The target is a UPF0033 domain-containing protein from Eubacteriales.

Target sequence: MDNLIDARGLACPEPVIMVQQAVKKSNDFQIIVDNNIAVQNITRFCNNKGFSITKKDENGEFILHITKK

Starting minibinder sequence: SLFRLRESDVSSAVDALVAHAHGLGRVFGFRRLAERFIRRVRHRVRSMSRERIVDIFSDLMLDFIDRVDGKPFREREREFERFLDAMARRIAQ

Modelled complex:
Amino acid sequence: MDNLIDARGLACPEPVIMVQQAVKKSNDFQIIVDNNIAVQNITRFCNNKGFSITKKDENGEFILHITKK
Amino acid sequence: SLFRLRESDVSSAVDALVAHAHGLGRVFGFRRLAERFIRRVRHRVRSMSRERIVDIFSDLMLDFIDRVDGKPFREREREFERFLDAMARRIAQ
């Protein structure tokens, strides 16, 4: 995917803010994060906004695929 | 590491408080407000679980970032103060 956002190494709240900004520009994107707090915050953000989110666990990193419905 | 929020890097409620408050303070430009807040609540936080602090922070942070999106600096600063006050109230519970 050409729309992968790399948020590895970034601390709360930067990853979820990147998602907040990304949904203004795209209906379908992925973000990679490296900690469970980022996964939890992004998942909660998506649920609050009604966005679809799926997660793949890749050796301690998490690829989150986000789509607007 | 006082400025990192990786789960593996925070081991206590106080560490979680510092990491989260400094993270928001750093990103939004309100470090001094965050530092003053930390000094106000750290004694109470010492007796709390790390998980409780992370839960309180997560509940309030997402509301804050939504409310300040697209807002001018003075409104963001006021909302950050309201966020910190809400944190303090939840911590006092």

All structures and shifts in binding described here were computed, not measured.

The first step was Leu24→Tyr, at a position in the binder's first helix that rested against target Pro13. The variant was predicted to bind far more loosely, so the starting design remained the reference. No reliable bound arrangement emerged, perhaps because the space beside the proline suits leucine but cannot take a long aromatic ring.

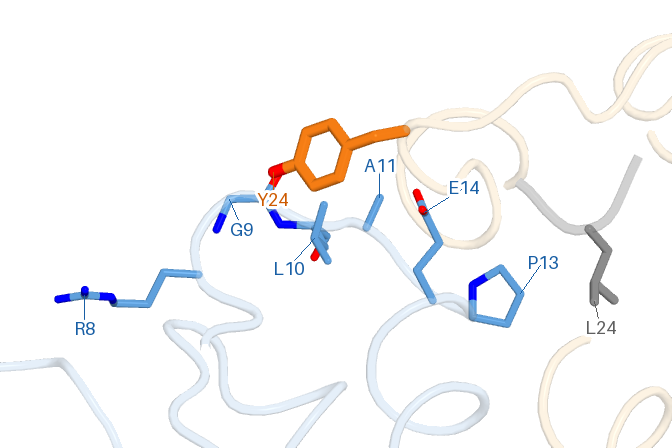
Leu24→Tyr overlaid on the earlier pose near target Ala11, Pro13 and Glu14, with the old side chain gray, the new one orange and target residues blue. In every panel, a dashed line is a polar contact in that particular model; only those that persist from model to model count as bonds in the text.

Next came Arg6→Val/Arg26→Met/Asp69→Pro. Binder Arg6 had no steady partner, while Arg26 and Asp69 formed salt bridges with target Glu14 and Lys24. The prediction was that binding would be severely compromised, and the set was dropped. The binder could not be placed with confidence. Removing two charge pairs is a plausible cause, though no single change can be blamed.

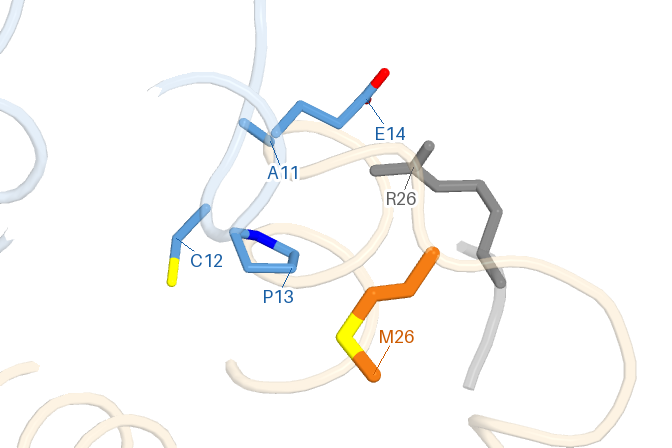
Arg26→Met overlaid on the earlier pose near target Cys12, Pro13 and Glu14.

Gly23→Ala added a methyl group where the first helix grazed target Cys12 and Pro13. With it, predicted affinity fell sharply, and glycine stayed. The alanine packed against Pro13, but binder Val27 lost touch with target Glu14, suggesting that in this setting a side chain disturbed how the helix sat.

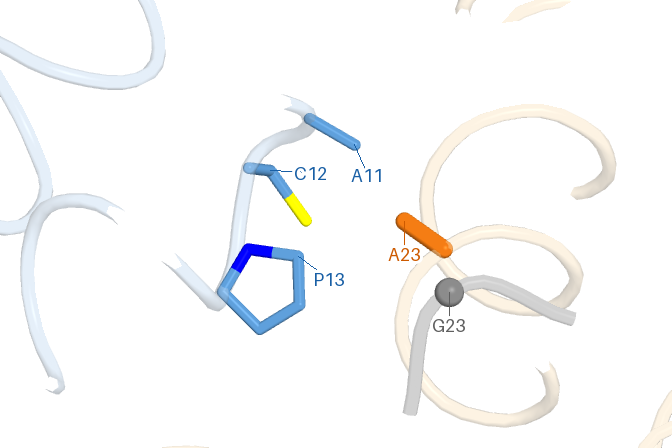
Gly23→Ala beside target Ala11, Cys12 and Pro13.

Asp69→Tyr replaced the binder loop residue that paired with target Lys24. This greatly destabilized the modelled complex and was not kept. There was no trustworthy pose to inspect, but a bulky neutral ring cannot form a salt bridge, so the lost charge or the added size may have mattered.

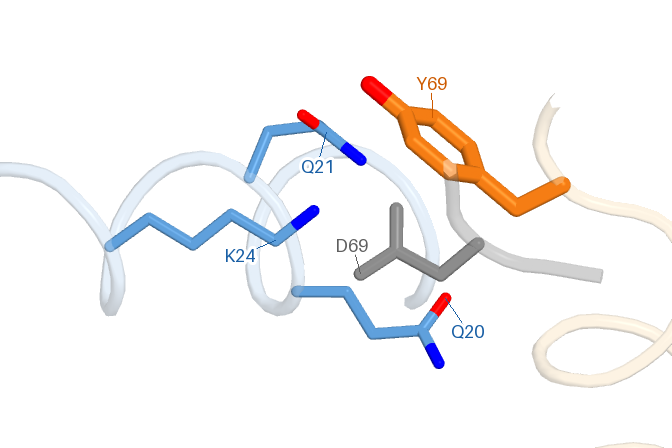
Asp69→Tyr near target Gln20, Gln21 and Lys24.

Glu51→Ala, in the binder's third helix, removed a charge that had no steady contact with the target. It was a predicted setback, leaving the reference unchanged. Alanine found no partner either, so the contacts do not explain the result.

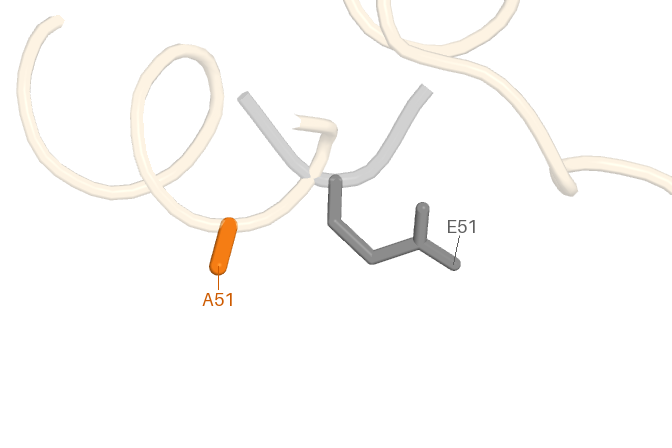
Glu51→Ala, with no target residue close enough to draw.

The sixth step combined Phe3→Leu/Ser58→Ala/Leu62→Arg. Binder Phe3 had no lasting contact, Ser58 hydrogen-bonded to target Asn41, and Leu62 lay against target Val16 and Arg44. This binder was expected to hold the target far more loosely and was discarded. It had no convincing bound position. Alanine lacks serine's hydroxyl, and the new arginine would bring a positive charge toward the target's own, either of which could have hurt.

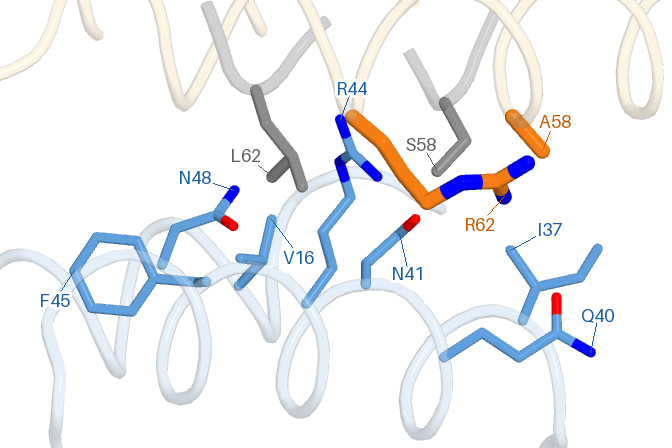
Leu62→Arg and Ser58→Ala near target Val16, Asn41 and Arg44.

In Ser47→Gly/Ile65→Leu/Phe73→Arg, only Ile65 had been engaged, touching target Ile17 and making a backbone hydrogen bond with target Gln20. Binding was predicted to suffer, and the reference stood. Leu65 preserved both interactions, so the contacts offer no explanation. Glycine in a helix, or arginine in place of an aromatic residue, might have weakened the binder's own fold.

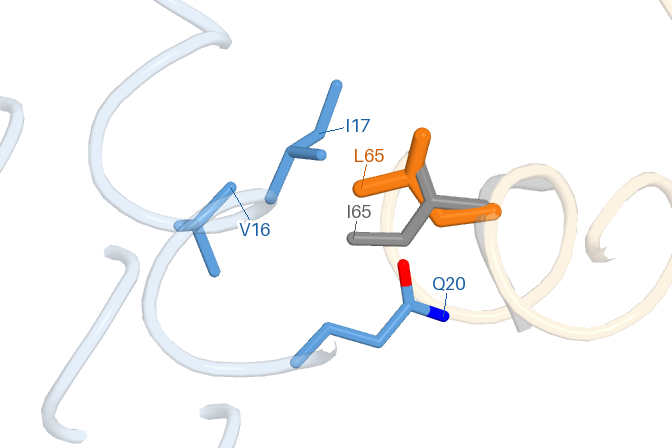
Ile65→Leu beside target Val16, Ile17 and Gln20.

Arg44→Leu changed the binder's own Arg44, a second-helix residue with no regular target contact. Computed affinity fell, so the arginine was retained. Leucine also stayed out of the interface, leaving the cause unclear.

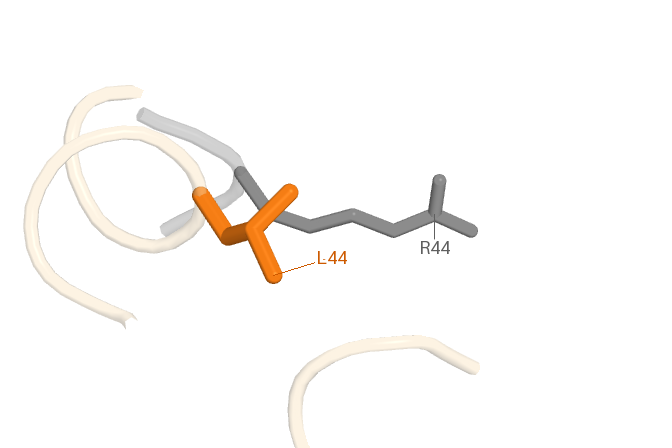
Binder Arg44→Leu, with no target residue within drawing range.

Val27→Trp enlarged a first-helix residue that sat against target Pro13 and Glu14. The change destabilized the predicted complex and was set aside. Tryptophan hydrogen-bonded to Glu14 and packed against it and target Ile17, but it left Pro13 and the binder shifted. Accommodating the large ring probably cost more than the new contacts returned.

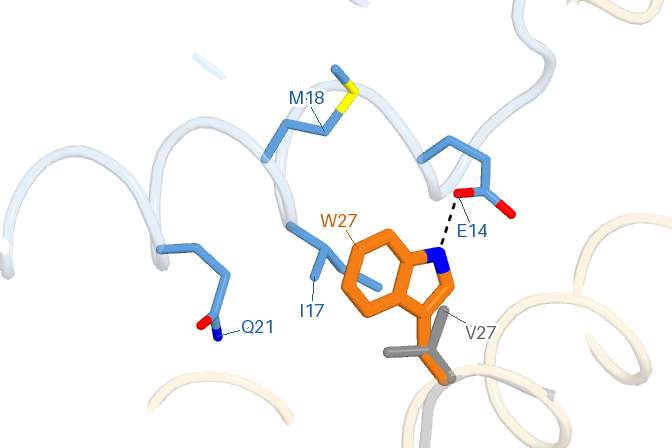
Val27→Trp near target Glu14, Ile17, Met18 and Gln21, with the old binder overlaid on the new pose.

Then came Leu5→Ala/Phe28→Met/Asp66→Asn. Binder Leu5 had no steady partner, Phe28 touched target Ile17, and Asp66 formed a salt bridge with target Lys49. The prediction was a major setback, and none of the changes was kept. The complex could not be modelled reliably. Neutralizing the aspartate and losing the aromatic ring are both reasonable suspects.

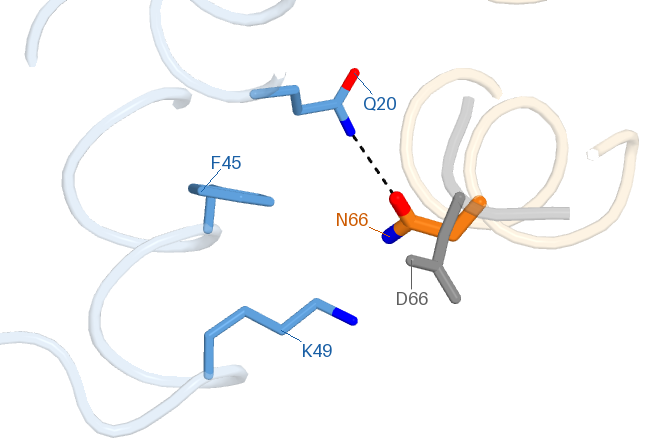
Asp66→Asn near target Gln20, Phe45 and Lys49.

The eleventh step was Ala19→Leu/Val27→His/Ile65→Leu. Binder Ala19 had no lasting contact, Val27 met target Pro13 and Glu14, and Ile65 met target Ile17 and Gln20. This variant was predicted to bind more tightly and became the reference.

His27 kept both of valine's contacts, reached Ile17 and hydrogen-bonded to Glu14. Leu19 brushed target Cys12 and Ile37, while Leu65 did what isoleucine had done. Elsewhere, binder His20 gained target Ile37, and binder Asp69 hydrogen-bonded to target Gln21. Histidine may have offered tryptophan's hydrogen bond in a ring small enough to fit, but the gain belongs to the three changes together.

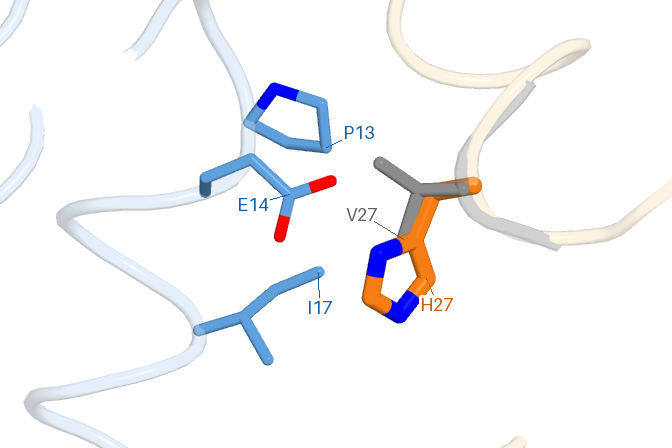
Val27→His beside target Pro13, Glu14 and Ile17.

On that background, Gly23→Ile put a branched side chain where the binder skimmed target Cys12 and Pro13. Modelled binding was badly compromised, and the change was dropped. Ile23 pressed against Pro13 and the binder moved. Its Leu19, His20 and Val54 picked up target Ala11, Pro13 and Ile37, respectively, but His20 lost Ile37, and His27 lost both Pro13 and its hydrogen bond to Glu14. The extra bulk seems to have forced a poorer fit in this design.

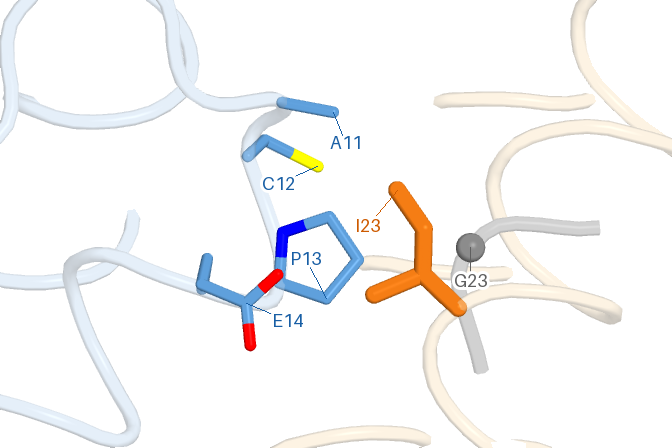
Gly23→Ile near target Ala11, Cys12, Pro13 and Glu14.

Val68→Ala trimmed a third-helix residue that had no steady target contact. Predicted affinity dropped steeply, so valine stayed. No dependable pose was found, and the contacts do not say why. Valine may help support the binder around the neighbouring Asp69.

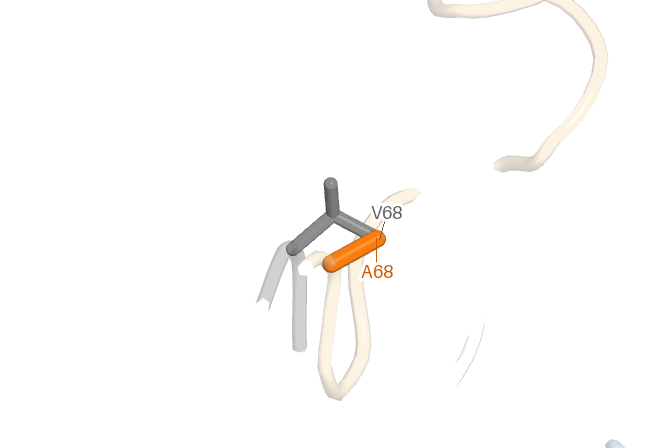
Val68→Ala, with no target residue near enough to show.

Ala21→Leu enlarged a first-helix residue that likewise had no steady target contact. It stabilized the computed complex and was carried forward. Leu21 did not engage the target itself, but binder Phe57 gained target Cys12 and binder Met61 gained target Val16, while His20 and Met61 let go of Cys12. The effect was probably indirect, perhaps through how the binder's helices packed together.

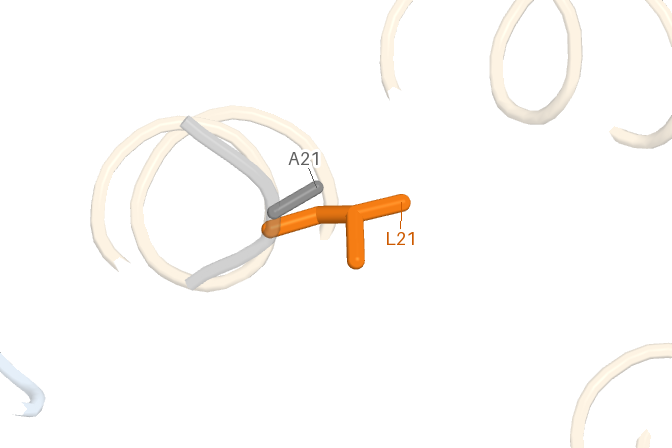
Ala21→Leu, with no target residue near enough to show.

Asp55→Glu/Ser58→Asn/Leu62→Ile made three conservative swaps in the third helix. In the reference, Asp55 paired with target Arg44, Ser58 bonded to target Asn41, and Leu62 touched target Val16, Arg44 and Phe45. The result was a large predicted setback, and the set was rejected. Asn58 kept the hydrogen bond, and binder Asp59 took up the salt bridge that Glu55 lacked. However, Ile62 no longer reached Val16, and binder Asp69 lost its bond to target Gln21. Exact length and branching appear to matter along this face.

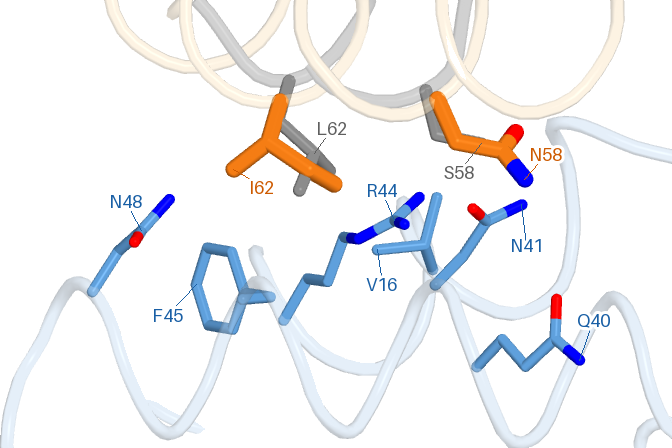
Leu62→Ile and Ser58→Asn near target Val16, Asn41, Arg44 and Phe45.

The sixteenth step was Gly23→Ile/Val54→Thr/Asp63→Glu. Binder Gly23 lightly touched target Cys12 and Pro13, Val54 just reached target Ile37, and Asp63 had no regular partner. The variant was predicted to bind more tightly and became the reference.

Ile23 now lay across target Ala11, Pro13 and Glu14, and Thr54 settled against Ile37. The binder's N-terminal loop joined in, with Arg6 touching target Gly9, and Glu7 meeting target Asn35 and hydrogen-bonding to the backbone of Cys12. As in the twelfth step, His20 lost Ile37, and His27 lost Pro13 and its bond to Glu14. Since isoleucine had fared poorly then, its value seems to depend on its surroundings. Leu21, Thr54 or Glu63 may have allowed a better fit, but their roles were not separated.

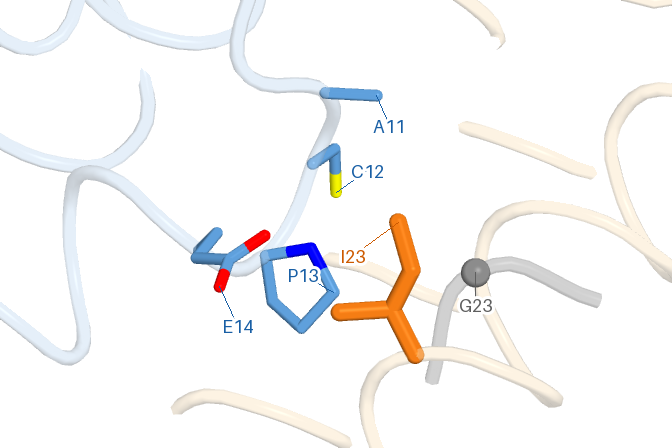
Gly23→Ile beside target Ala11, Cys12, Pro13 and Glu14.

Phe57→Val/Leu62→Glu/Asp69→Glu altered binder residues that contacted target Cys12 and Pro13, Val16 and Arg44, and Lys24, respectively. Binding was expected to be heavily compromised, and the reference stood. No credible pose emerged. Shrinking the phenylalanine and putting a charge beside Val16 probably spoiled hydrophobic packing, though the longer acid at position 69 could also have contributed.

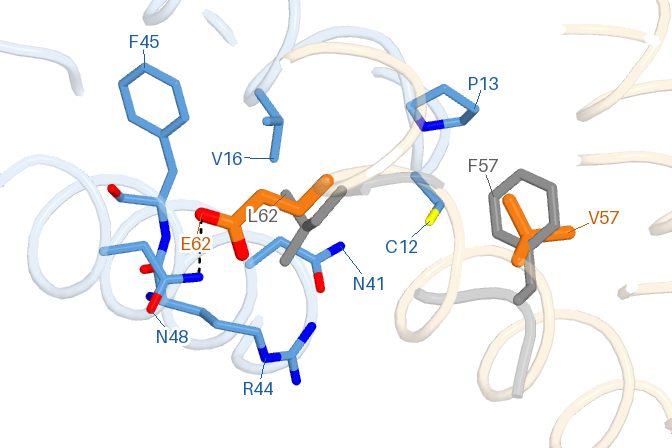
Leu62→Glu and Phe57→Val near target Cys12, Pro13, Val16 and Arg44.

The best design came from the sixteenth step and was predicted to bind far better than the start. It carried Ala19→Leu/Ala21→Leu/Gly23→Ile/Val27→His/Val54→Thr/Asp63→Glu/Ile65→Leu.

Final sequence: SLFRLRESDVSSAVDALVLHLHILGRHFGFRRLAERFIRRVRHRVRSMSRERITDIFSDLMLEFLDRVDGKPFREREREFERFLDAMARRIAQ

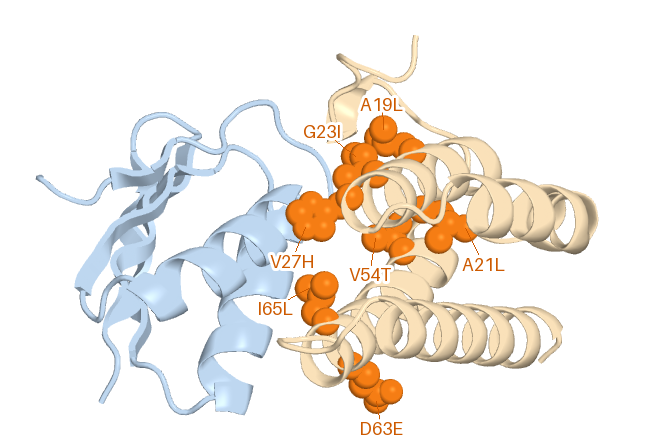
The final complex, with the target pale blue, the binder pale orange and side chains that differ from the start as orange spheres.

For this target, the predictions favor a largely nonpolar surface over its Ala11, Cys12, Pro13, Val16 and Ile17. The binder supplied this with Leu19, Ile23 and Leu24 in the first helix, alongside the compact rings of His20 and His27, and with Phe57, Met61, Leu62 and Leu65 in the third, where Thr54 also covered target Ile37. Around that patch, they favor polar partners: aspartates at binder positions 59, 66 and 69 for target Arg44, Lys49 and Lys24, serine at 58 for target Asn41, arginine at 6 for target Asp34, and glutamate at 7 for the backbone of target Cys12.

They disfavor large aromatics at binder positions 24, 27 and 69. Replacing Leu62 or stripping out salt bridges also looked costly, although most of that evidence came from combined changes. Isoleucine at 23 was favored only in combination, so it should not be copied alone. Positions without steady target contacts deserve care too, as the predictions preferred leucine to alanine at binder position 21, and preferred leaving the binder's Arg44, Glu51 and Val68 in place.